# A nanobody at the surface of CcmA

CcmA is the ATP-binding subunit of a bacterial ABC transporter involved in cytochrome c maturation, and the target here was a sequence from Alphaproteobacteria. The modelled site was a patch of loops bordered by strands and helices, offering exposed backbone along with nonpolar and charged side chains. All structures and outcomes described here were computed, with no affinity measurements behind them.

Target sequence: MLLSVDNLSVSRGGISLFEGLNFTVSTGEFVLINGGNGVGKTSLLRSIAGLQPIDKGKIAINADNFIFAGDANGIKTSLTVLENLRFWSAIFGGKNLHEALEKFQLRRLKNRFSGKLSAGQKRRLSLARLLLTDRPIWLLDEPTVSLDKRSMQQFSKILKNHLEAGGAAVVATHIDLGLTLSSLSINLEDYQMENGNINASAKAFL

Starting nanobody: QVQLVESGGGLVQPGRSLRLSCAASGYSEGFNLMAWYRQAPGKQRELVASIYSNGNTKYADSVKGRFTISRDNGKNTVYLQMNSLKPEDTAVYYCNVGGGFYWGQGTQVTVSS

The predicted pose of the binder on its target:
């Protein structure tokens, strides 16, 4: 078992997002987190990654077993594409950059400063770090935002290969990834605070 | 923007102690999981110790019984007490949150006669 989430409750800015969430992730497993904007998908992933506190419950994950990706944070805009990849490669043991450049179509961009990239190119660069690590758990926040169809298909193949190799993933998205893999799907709206009070009773009549 | 600043490194003789600190700023609610990594020349960066906001800890086997990780949640600060230092502990020590998402600049620890 790579990840355990037990009776988790999370808030943001003093406002409850969800309560009582339970799930586990083992090798080869893919968990899809869905729900509307503001339901807490990003907060869930940040809590698992240790980037924000939790209100109740327990998260069990080894600090060395995951990589968190999904937004442009962590891209050094004053460095080139290649310089960013070399920085991440050095952290993860000097893995060969050629696969990351090729699979994410960054070869022709390798000498471009990352601050000059389009949103889709920045997204591809952010995701390319996944190929520079052997960490088994991918925590992915909206990984296909700003990707075109070709890039989305390539990402889906990379994710499938990761799972087949015994890796795992937790992916927050509100759109269909086009994956056919069997996985657990969690809608965070099912875990919102109001289920246990008068507002939850009023919600049931709607 | 999250910033992590390590301090407390230095040159010490074998058997001595150092205490590292890492202060995190730019995030108001604190971090649930903070960690120390180290990287010796020519080697991969390795996890040394991690600590949850509830106080639960984990250690690499090579440092168990010699190193103690602790934190001050009110100051968003993590500490590494390093006792009985050995030459093989020589490395740059890095503070980390988010499984490699944010890294500090590192502080050098050198254990030598």
């Amino acid at each position: 078992m790579l990840l355990s989430v037990d009776n988790l409750s999370v808030s943001r800015g003093g406002i409850s997002l969800f309560e009582g969430l339970n799930f586990t992730v083992s090798t080869g497993e893919f968990v899809l987190i869905n729900g509307g904007n503001g339901v807490g998908k990003t907060s869930l992933l940040r809590s698992i990654a240790g980037l924000q506190p939790i209100d109740k419950g327990k998260i069990a994950i080894n600090a060395d077993n995951f990589i968190f990706a999904g937004d442009a944070n962590g891209i050094k805009t004053s460095l080139t594409v290649l310089e960013n990849l070399r920085f991440w490669s050095a952290i993860f043991g000097g893995k060969n950059l050629h696969e990351a450049l090729e699979k994410f179509q960054l070869r022709r961009l390798k000498n471009r400063f990352s601050g000059k990239l389009s949103a889709g190119q920045k997204r591809r660069l952010s995701l390319a770090r996944l190929l520079l690590t052997d960490r088994p758990i991918w925590l992915l926040d909206e990984p296909t935002v700003s990707l075109d169809k070709r890039s989305m298909q390539q990402f889906s193949k990379i994710l499938k290969n990761h799972l087949e190799a015994g890796g795992a993933a937790v992916v927050a998205t509100h759109i269909d990834l086009g994956l056919t893999l069997s996985s657990l799907s969690i809608n965070l709206e099912d875990y919102q605070m109001e289920n246990g009070n008068i507002n939850a009773s009023a919600k049931a009549f709607l | 923007q999250v910033q992590l600043v390590e301090s407390g490194g230095g040159l010490v003789q074998p058997g001595r102690s150092l205490r590292l600190s890492c202060a995190a700023s730019g995030y108001s609610e604190g971090f649930n999981l903070m960690a120390w990594y180290r990287q010796a020349p020519g080697k991969q960066r390795e996890l040394v110790a991690s600590i949850y906001s509830n106080g639960n800890t984990k250690y690499a086997d090579s440092v168990k019984g010699r190193f103690t990780i602790s934190r001050d949640n009110g100051k968003n600060t993590v500490y590494l007490q390093m006792n009985s230092l050995k030459p093989e502990d020589t490395a740059v020590y890095y503070c980390n949150v988010g499984g490699g998402f944010y890294w500090g600049q590192g502080t050098q620890v050198t254990v030598s006669s």

Residues are numbered sequentially along each chain, without an antibody numbering scheme. In the starting model, the nanobody's Tyr27, Phe31, Val97 and Tyr102 gathered around target Leu51, while the backbone of its residues 32 and 33 hydrogen-bonded to that of target Gly50. Each candidate was made from the best design so far, called the working design, and compared with it.

## CDR1 and CDR2

The first candidate combined E29V in CDR1 with N54G and K58S in CDR2, and was computed to be strongly unfavorable. Binder Glu29 had rested against target Pro53, whereas the two CDR2 residues had no lasting partners. The candidate could not be placed reliably on the target, so the cause remained unclear.

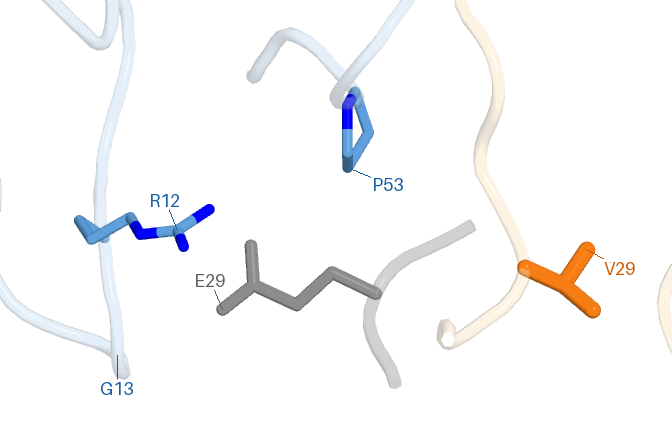
E29V overlaid on the earlier pose, with the old side chain in gray, the new one in orange and target Arg12, Gly13 and Pro53 in blue. In every panel, a dashed line is a polar contact in that particular model; some don't hold up in repeat predictions, and the text doesn't count them.

N54D alone, in CDR2, was superior by the score and became the working design. The edit added a negative charge with little change in shape. Neither the amide nor the acid made steady contact with the target, so the contacts did not explain the gain.

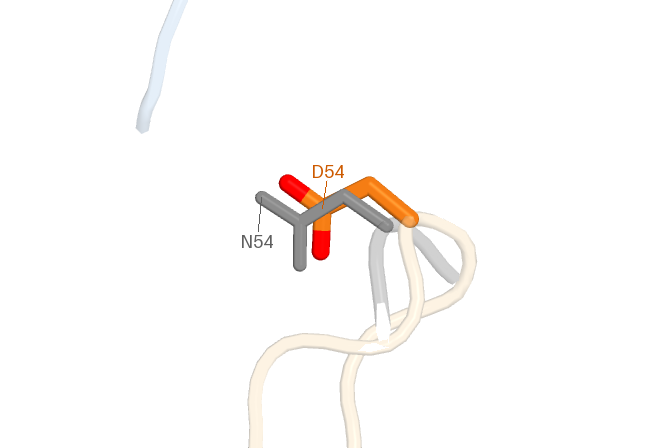
N54D, with no target residue near enough to be drawn.

With F31Y and N32Y in CDR1 and K58N in CDR2, the modelled interaction got stronger, and all three edits were carried forward. Binder Tyr31 lay against target Leu51 as phenylalanine had, and binder Asn58 only grazed target Asn62. Binder Tyr32 kept the backbone bond to target Gly50, but also reached across target Ile54 and Ile59 and hydrogen-bonded to the Ile59 backbone. Elsewhere, binder Tyr37 gained a hydrogen bond to target Asp64. A ring tipped with a hydroxyl suits a nonpolar surface edged by backbone, which made Tyr32 a plausible contributor, although this candidate did not isolate it.

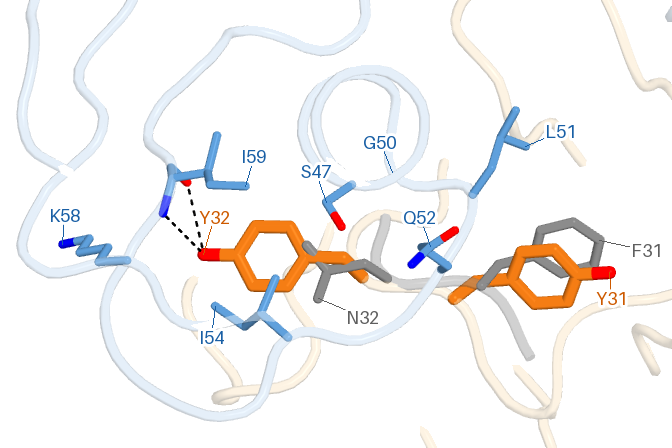
N32Y and F31Y beside target Gly50, Leu51, Ile54 and Ile59.

Y31I and L33I in CDR1, together with N56S in CDR2, were far inferior by the score. Binder Tyr31 had covered target Leu51, binder Leu33 had bonded through its backbone to target Gly50 and touched Ala63, and binder Asn56 had just reached target Lys58. No dependable pose emerged. Isoleucine branches close to the backbone and may have distorted CDR1, but the three effects could not be separated.

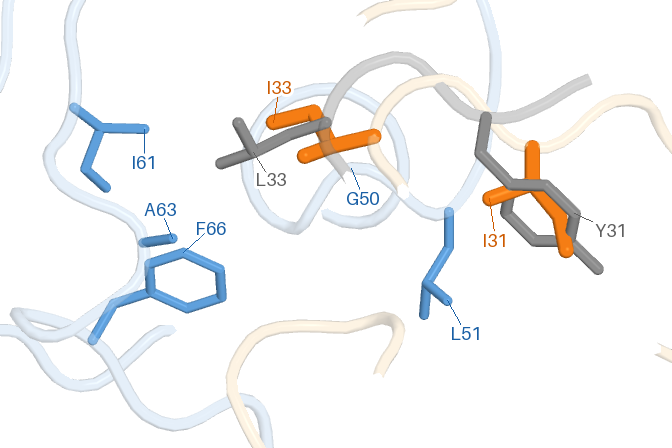
L33I and Y31I near target Gly50, Leu51, Ala63 and Phe66.

## CDR3 and the start of CDR1

The CDR3 edits G100Q and F101W made the modelled interaction much weaker. Binder Gly100 had lightly brushed target Phe92 and Arg135, while binder Phe101 had leaned on target Phe68 and Arg129. Both replacements added bulk, so crowding was a possible cause, though there was no trustworthy pose in which to check it.

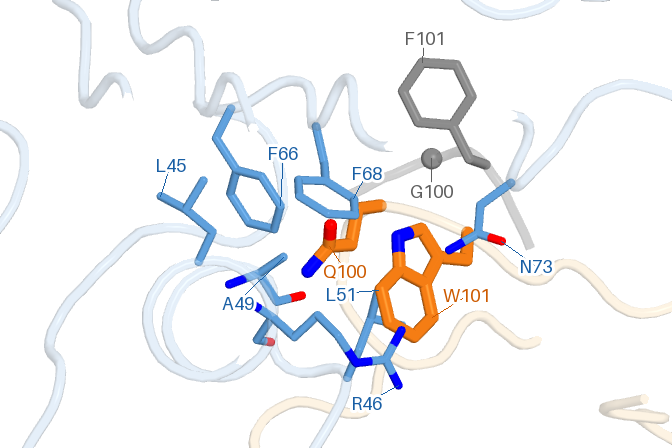
F101W and G100Q overlaid on the earlier pose, near target Leu51, Phe66, Phe68 and Asn73.

Y27D in CDR1 and F101E in CDR3 were together computed to be favorable, and both entered the working design. Binder Tyr27 had by then settled against target Arg46 with a hydrogen bond, and Asp27 replaced that contact with a salt bridge. Binder Glu101 gave up the ring's contacts with target Phe68 and Arg129 and lay against Asn73 instead. Pairing a carboxylate with a positively charged arginine offered a reasonable explanation, but the share due to each edit was unknown.

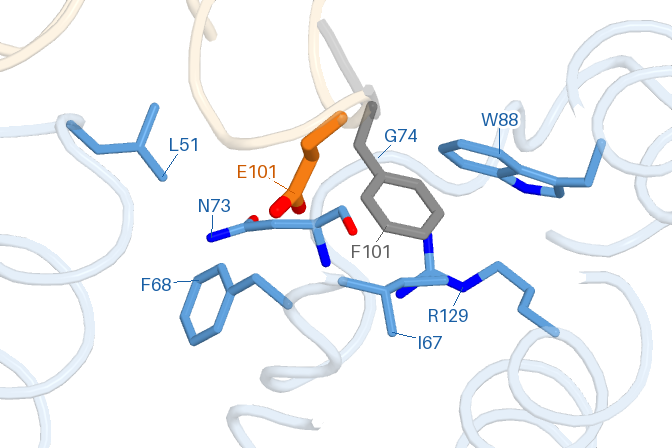
F101E among target Phe68, Asn73, Trp88 and Arg129.

G99N, a single edit in CDR3, was computed to be highly unfavorable. The backbone of binder Gly99 had hydrogen-bonded to target Arg135, and with asparagine there the complex could no longer be modelled with confidence. Glycine fits spaces and backbone angles that other residues tolerate poorly, and this position probably relied on one of those properties.

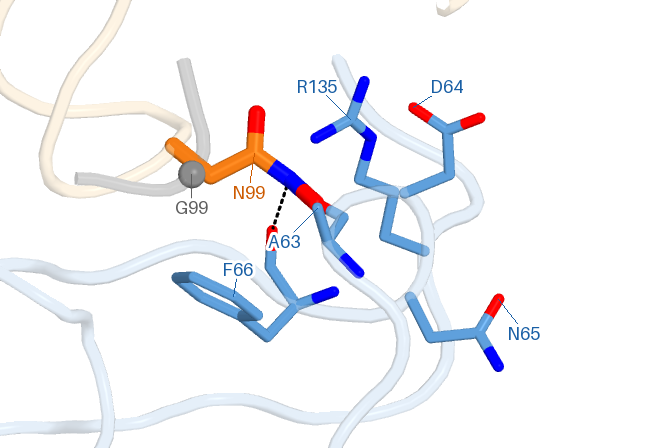
G99N near target Asp64, Phe66 and Arg135.

## The margins of CDR2 and CDR1

N56Q in CDR2 left the modelled interaction essentially unchanged and was not retained. The longer glutamine turned a glancing contact with target Lys58 into a hydrogen bond. Such a bond at the edge of an interface competes with water, which may be why it brought no clear benefit.

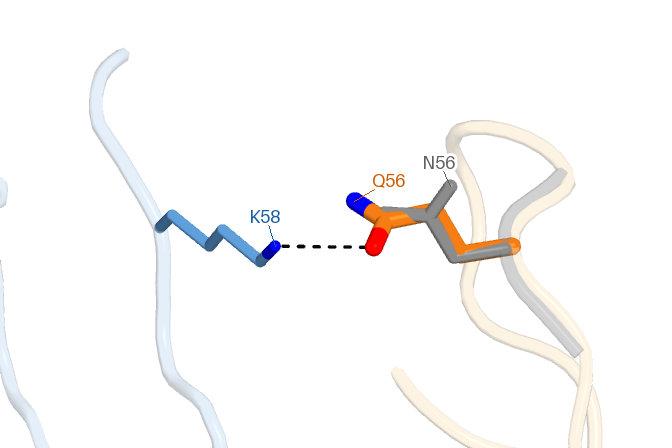
N56Q beside target Lys58.

The CDR1 edit G30Q was markedly inferior by the score. Glycine and glutamine alike only skimmed target Leu51, Gln52 and Pro53, so the contacts did not account for the loss. The glycine may have mattered to the shape of the loop.

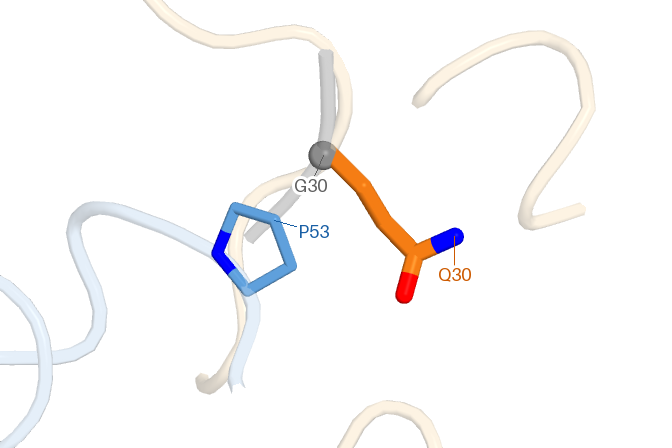
G30Q beside target Pro53.

## Around the target's Gly50 and Arg135

When Y32R in CDR1 was paired with V97L in CDR3, the modelled interaction got weaker. Binder Arg32 kept the backbone bond to target Gly50 and still lay along Ile54 and Ile59, but it hydrogen-bonded to the target backbone at Ser47 and Ile48 instead of Ile59. Binder Leu97, though larger than valine, made only faint contact with target Leu51. Binder Leu33 gained packing against target Gly50, while binder Tyr37 lost its bond to target Asp64. The new contacts apparently did not repay those lost, and either edit could have been responsible.

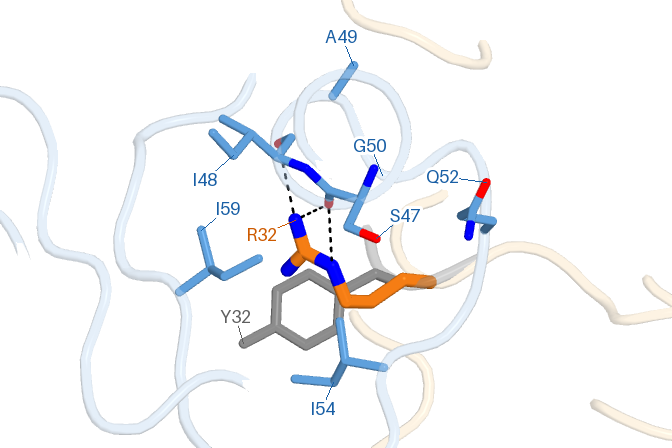
Y32R among target Ser47, Ile48, Gly50, Ile54 and Ile59.

The candidate carrying Y32W in CDR1 and Y52W in CDR2 was computed to be very unfavorable. Binder Trp32 stayed on target Gly50 and Ile54 but lost both packing and hydrogen bonding with Ile59. Binder Trp52 rested on target Ile61 without the bond that tyrosine had made to its backbone. Binder Leu33 picked up target Phe66, but the nanobody framework loosened, as its Tyr37 left target Asp64 and its Leu47 left target Ala63. Larger rings seemed a poor exchange for tyrosines able to bond to the target backbone.

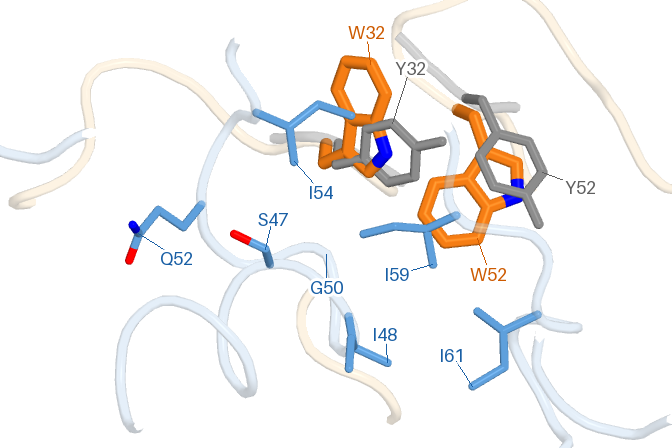
Y32W and Y52W near target Gly50, Ile54, Ile59 and Ile61.

Y32V in CDR1 with G98V in CDR3 weakened the modelled interaction greatly and left no reliable pose. Valine at binder position 32 was presumably too short to reach target Ile59. Binder Gly98 had sat just within reach of target Ala49, Leu51, Phe66 and Phe68, where a branched side chain may not have fitted.

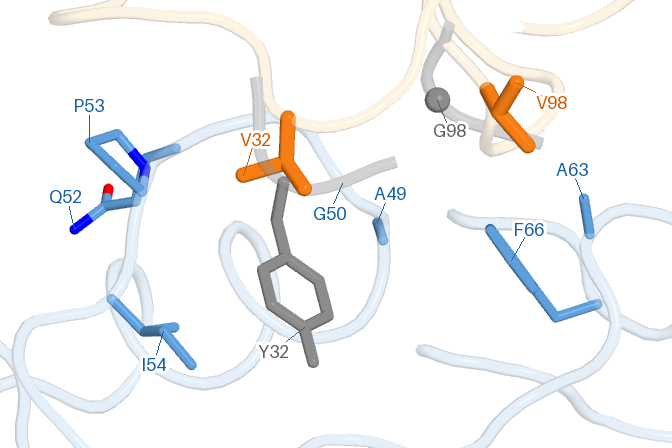
Y32V and G98V near target Ala49, Gly50, Ile54 and Phe66.

In CDR3, the combination of G99I and G100Y was far inferior by the score. Binder Gly99 had supplied the backbone bond to target Arg135, and binder Gly100 had lightly touched target Trp88 and Arg135. The new placement was too uncertain to interpret, but the outcome agreed with G99N in suggesting little tolerance for side chains here.

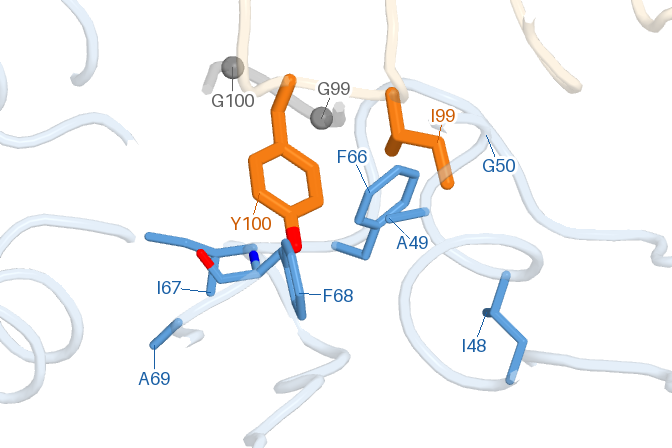
G99I and G100Y overlaid on the earlier pose, near target Ala49, Gly50, Phe66 and Phe68.

L33K, N56Q and E101D, one in each CDR, were computed to be strongly unfavorable, and no credible complex resulted. Lysine introduced a charge where binder Leu33 had met the nonpolar target Ala63, and aspartate shortened the side chain that had reached target Asn73. Since N56Q alone had been neutral, suspicion fell on the other two edits.

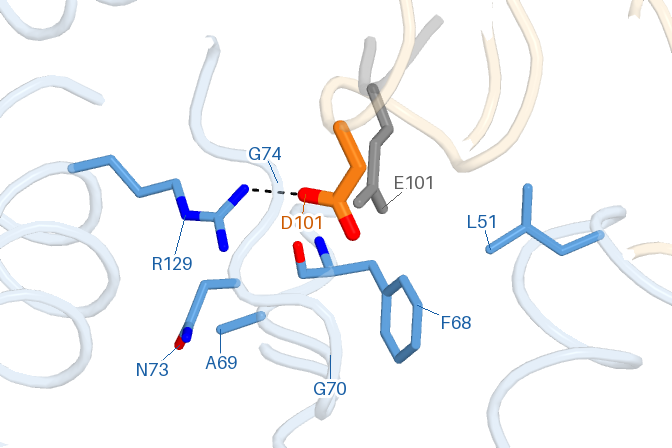
E101D near target Phe68, Asn73 and Arg129.

Y32S, alone in CDR1, was inferior by the score. Binder Ser32 preserved the backbone bond to target Gly50 and found another hydrogen bond to the backbone of target Gln52, but the contacts with target Ile54 and Ile59 disappeared. Binder Gln44 also parted from target Gly93. This candidate isolated the value of the tyrosine, and suggested that a hydroxyl needed the ring to cover the isoleucines and carry it as far as Ile59.

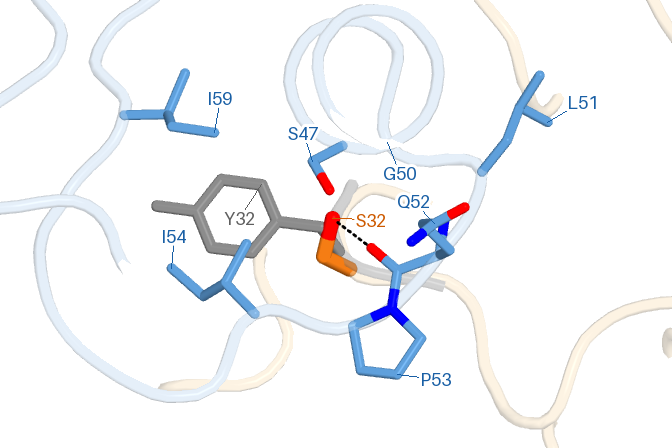
Y32S beside target Gly50, Gln52, Ile54 and Ile59.

## The residues surrounding target Leu51

With V97L, G98S and G99R in CDR3, the modelled interaction became much weaker. The original segment had run from target Leu51, against which binder Val97 lay, to target Arg135. The altered nanobody had no well-defined position on the target. Removing two glycines and bringing a positive charge near that arginine could both have contributed.

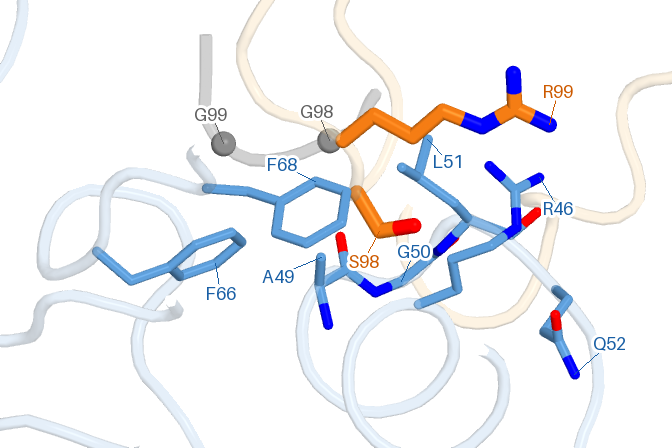
G99R and G98S overlaid on the earlier pose, near target Arg46, Leu51, Phe66 and Phe68.

Y31L in CDR1 and Y102I in CDR3 were computed to be unfavorable. Both binder tyrosines had pressed against target Leu51, and Leu31 maintained that contact while Ile102 scarcely reached it. Binder Glu101 gained contact with target Phe68, but binder Ser28 lost its hydrogen bond to the Leu51 backbone. Packing was also lost between binder Tyr37 and target Asp64, and between binder Gln44 and target Gly93. The broad rings may have seated the whole nanobody better than the smaller aliphatic pair.

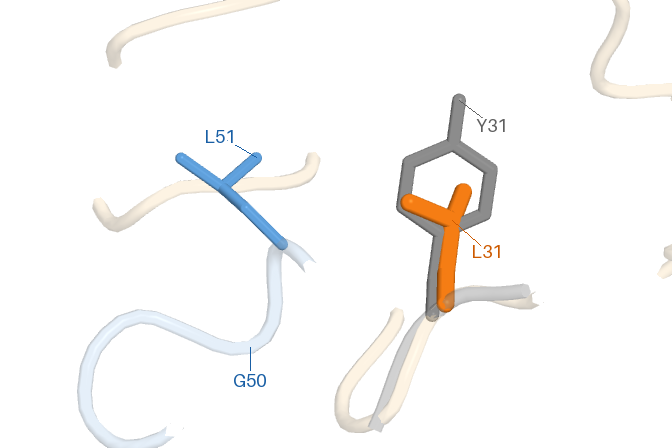
Y31L beside target Gly50 and Leu51.

## The interface as a whole

The best design carried Y27D, F31Y, N32Y, N54D, K58N and F101E, and was far superior to the starting nanobody by the score. Its interface was predicted with confidence.

Final nanobody: QVQLVESGGGLVQPGRSLRLSCAASGDSEGYYLMAWYRQAPGKQRELVASIYSDGNTNYADSVKGRFTISRDNGKNTVYLQMNSLKPEDTAVYYCNVGGGEYWGQGTQVTVSS

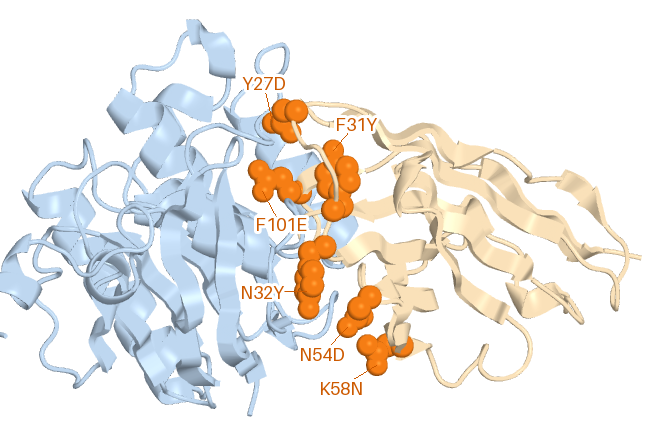
The final complex, with the target in pale blue, the nanobody in pale orange and the side chains that differ from the start as orange spheres.

The predictions favored a binder that paired the backbone of positions 32 and 33 with target Gly50 and surrounded target Leu51 with aromatic and nonpolar side chains, here Tyr31, Val97 and Tyr102. Tyrosine was preferred at binder position 32, where it both covered target Ile54 and Ile59 and bonded to the latter's backbone. Acidic residues were favored at binder positions 27 and 101 as a pair, with Asp27 facing target Arg46, and at position 54 for no evident structural reason.

The favored design also kept binder Leu33 against target Ala63 and binder Tyr52 bonded to the backbone of target Ile61. Its framework residues Tyr37, Gln44, Leu47 and Trp103 extended the interface, although no alternatives to them were tried.

The predictions argued against replacing binder Gly30 or Gly99, and, on the evidence of combined edits only, Gly98 or Gly100. They also disfavored the candidates that exchanged the binder's tyrosines at 31, 32, 52 or 102 for other residues, whether smaller or larger. An added hydrogen bond at the rim was not enough by itself to improve predicted binding.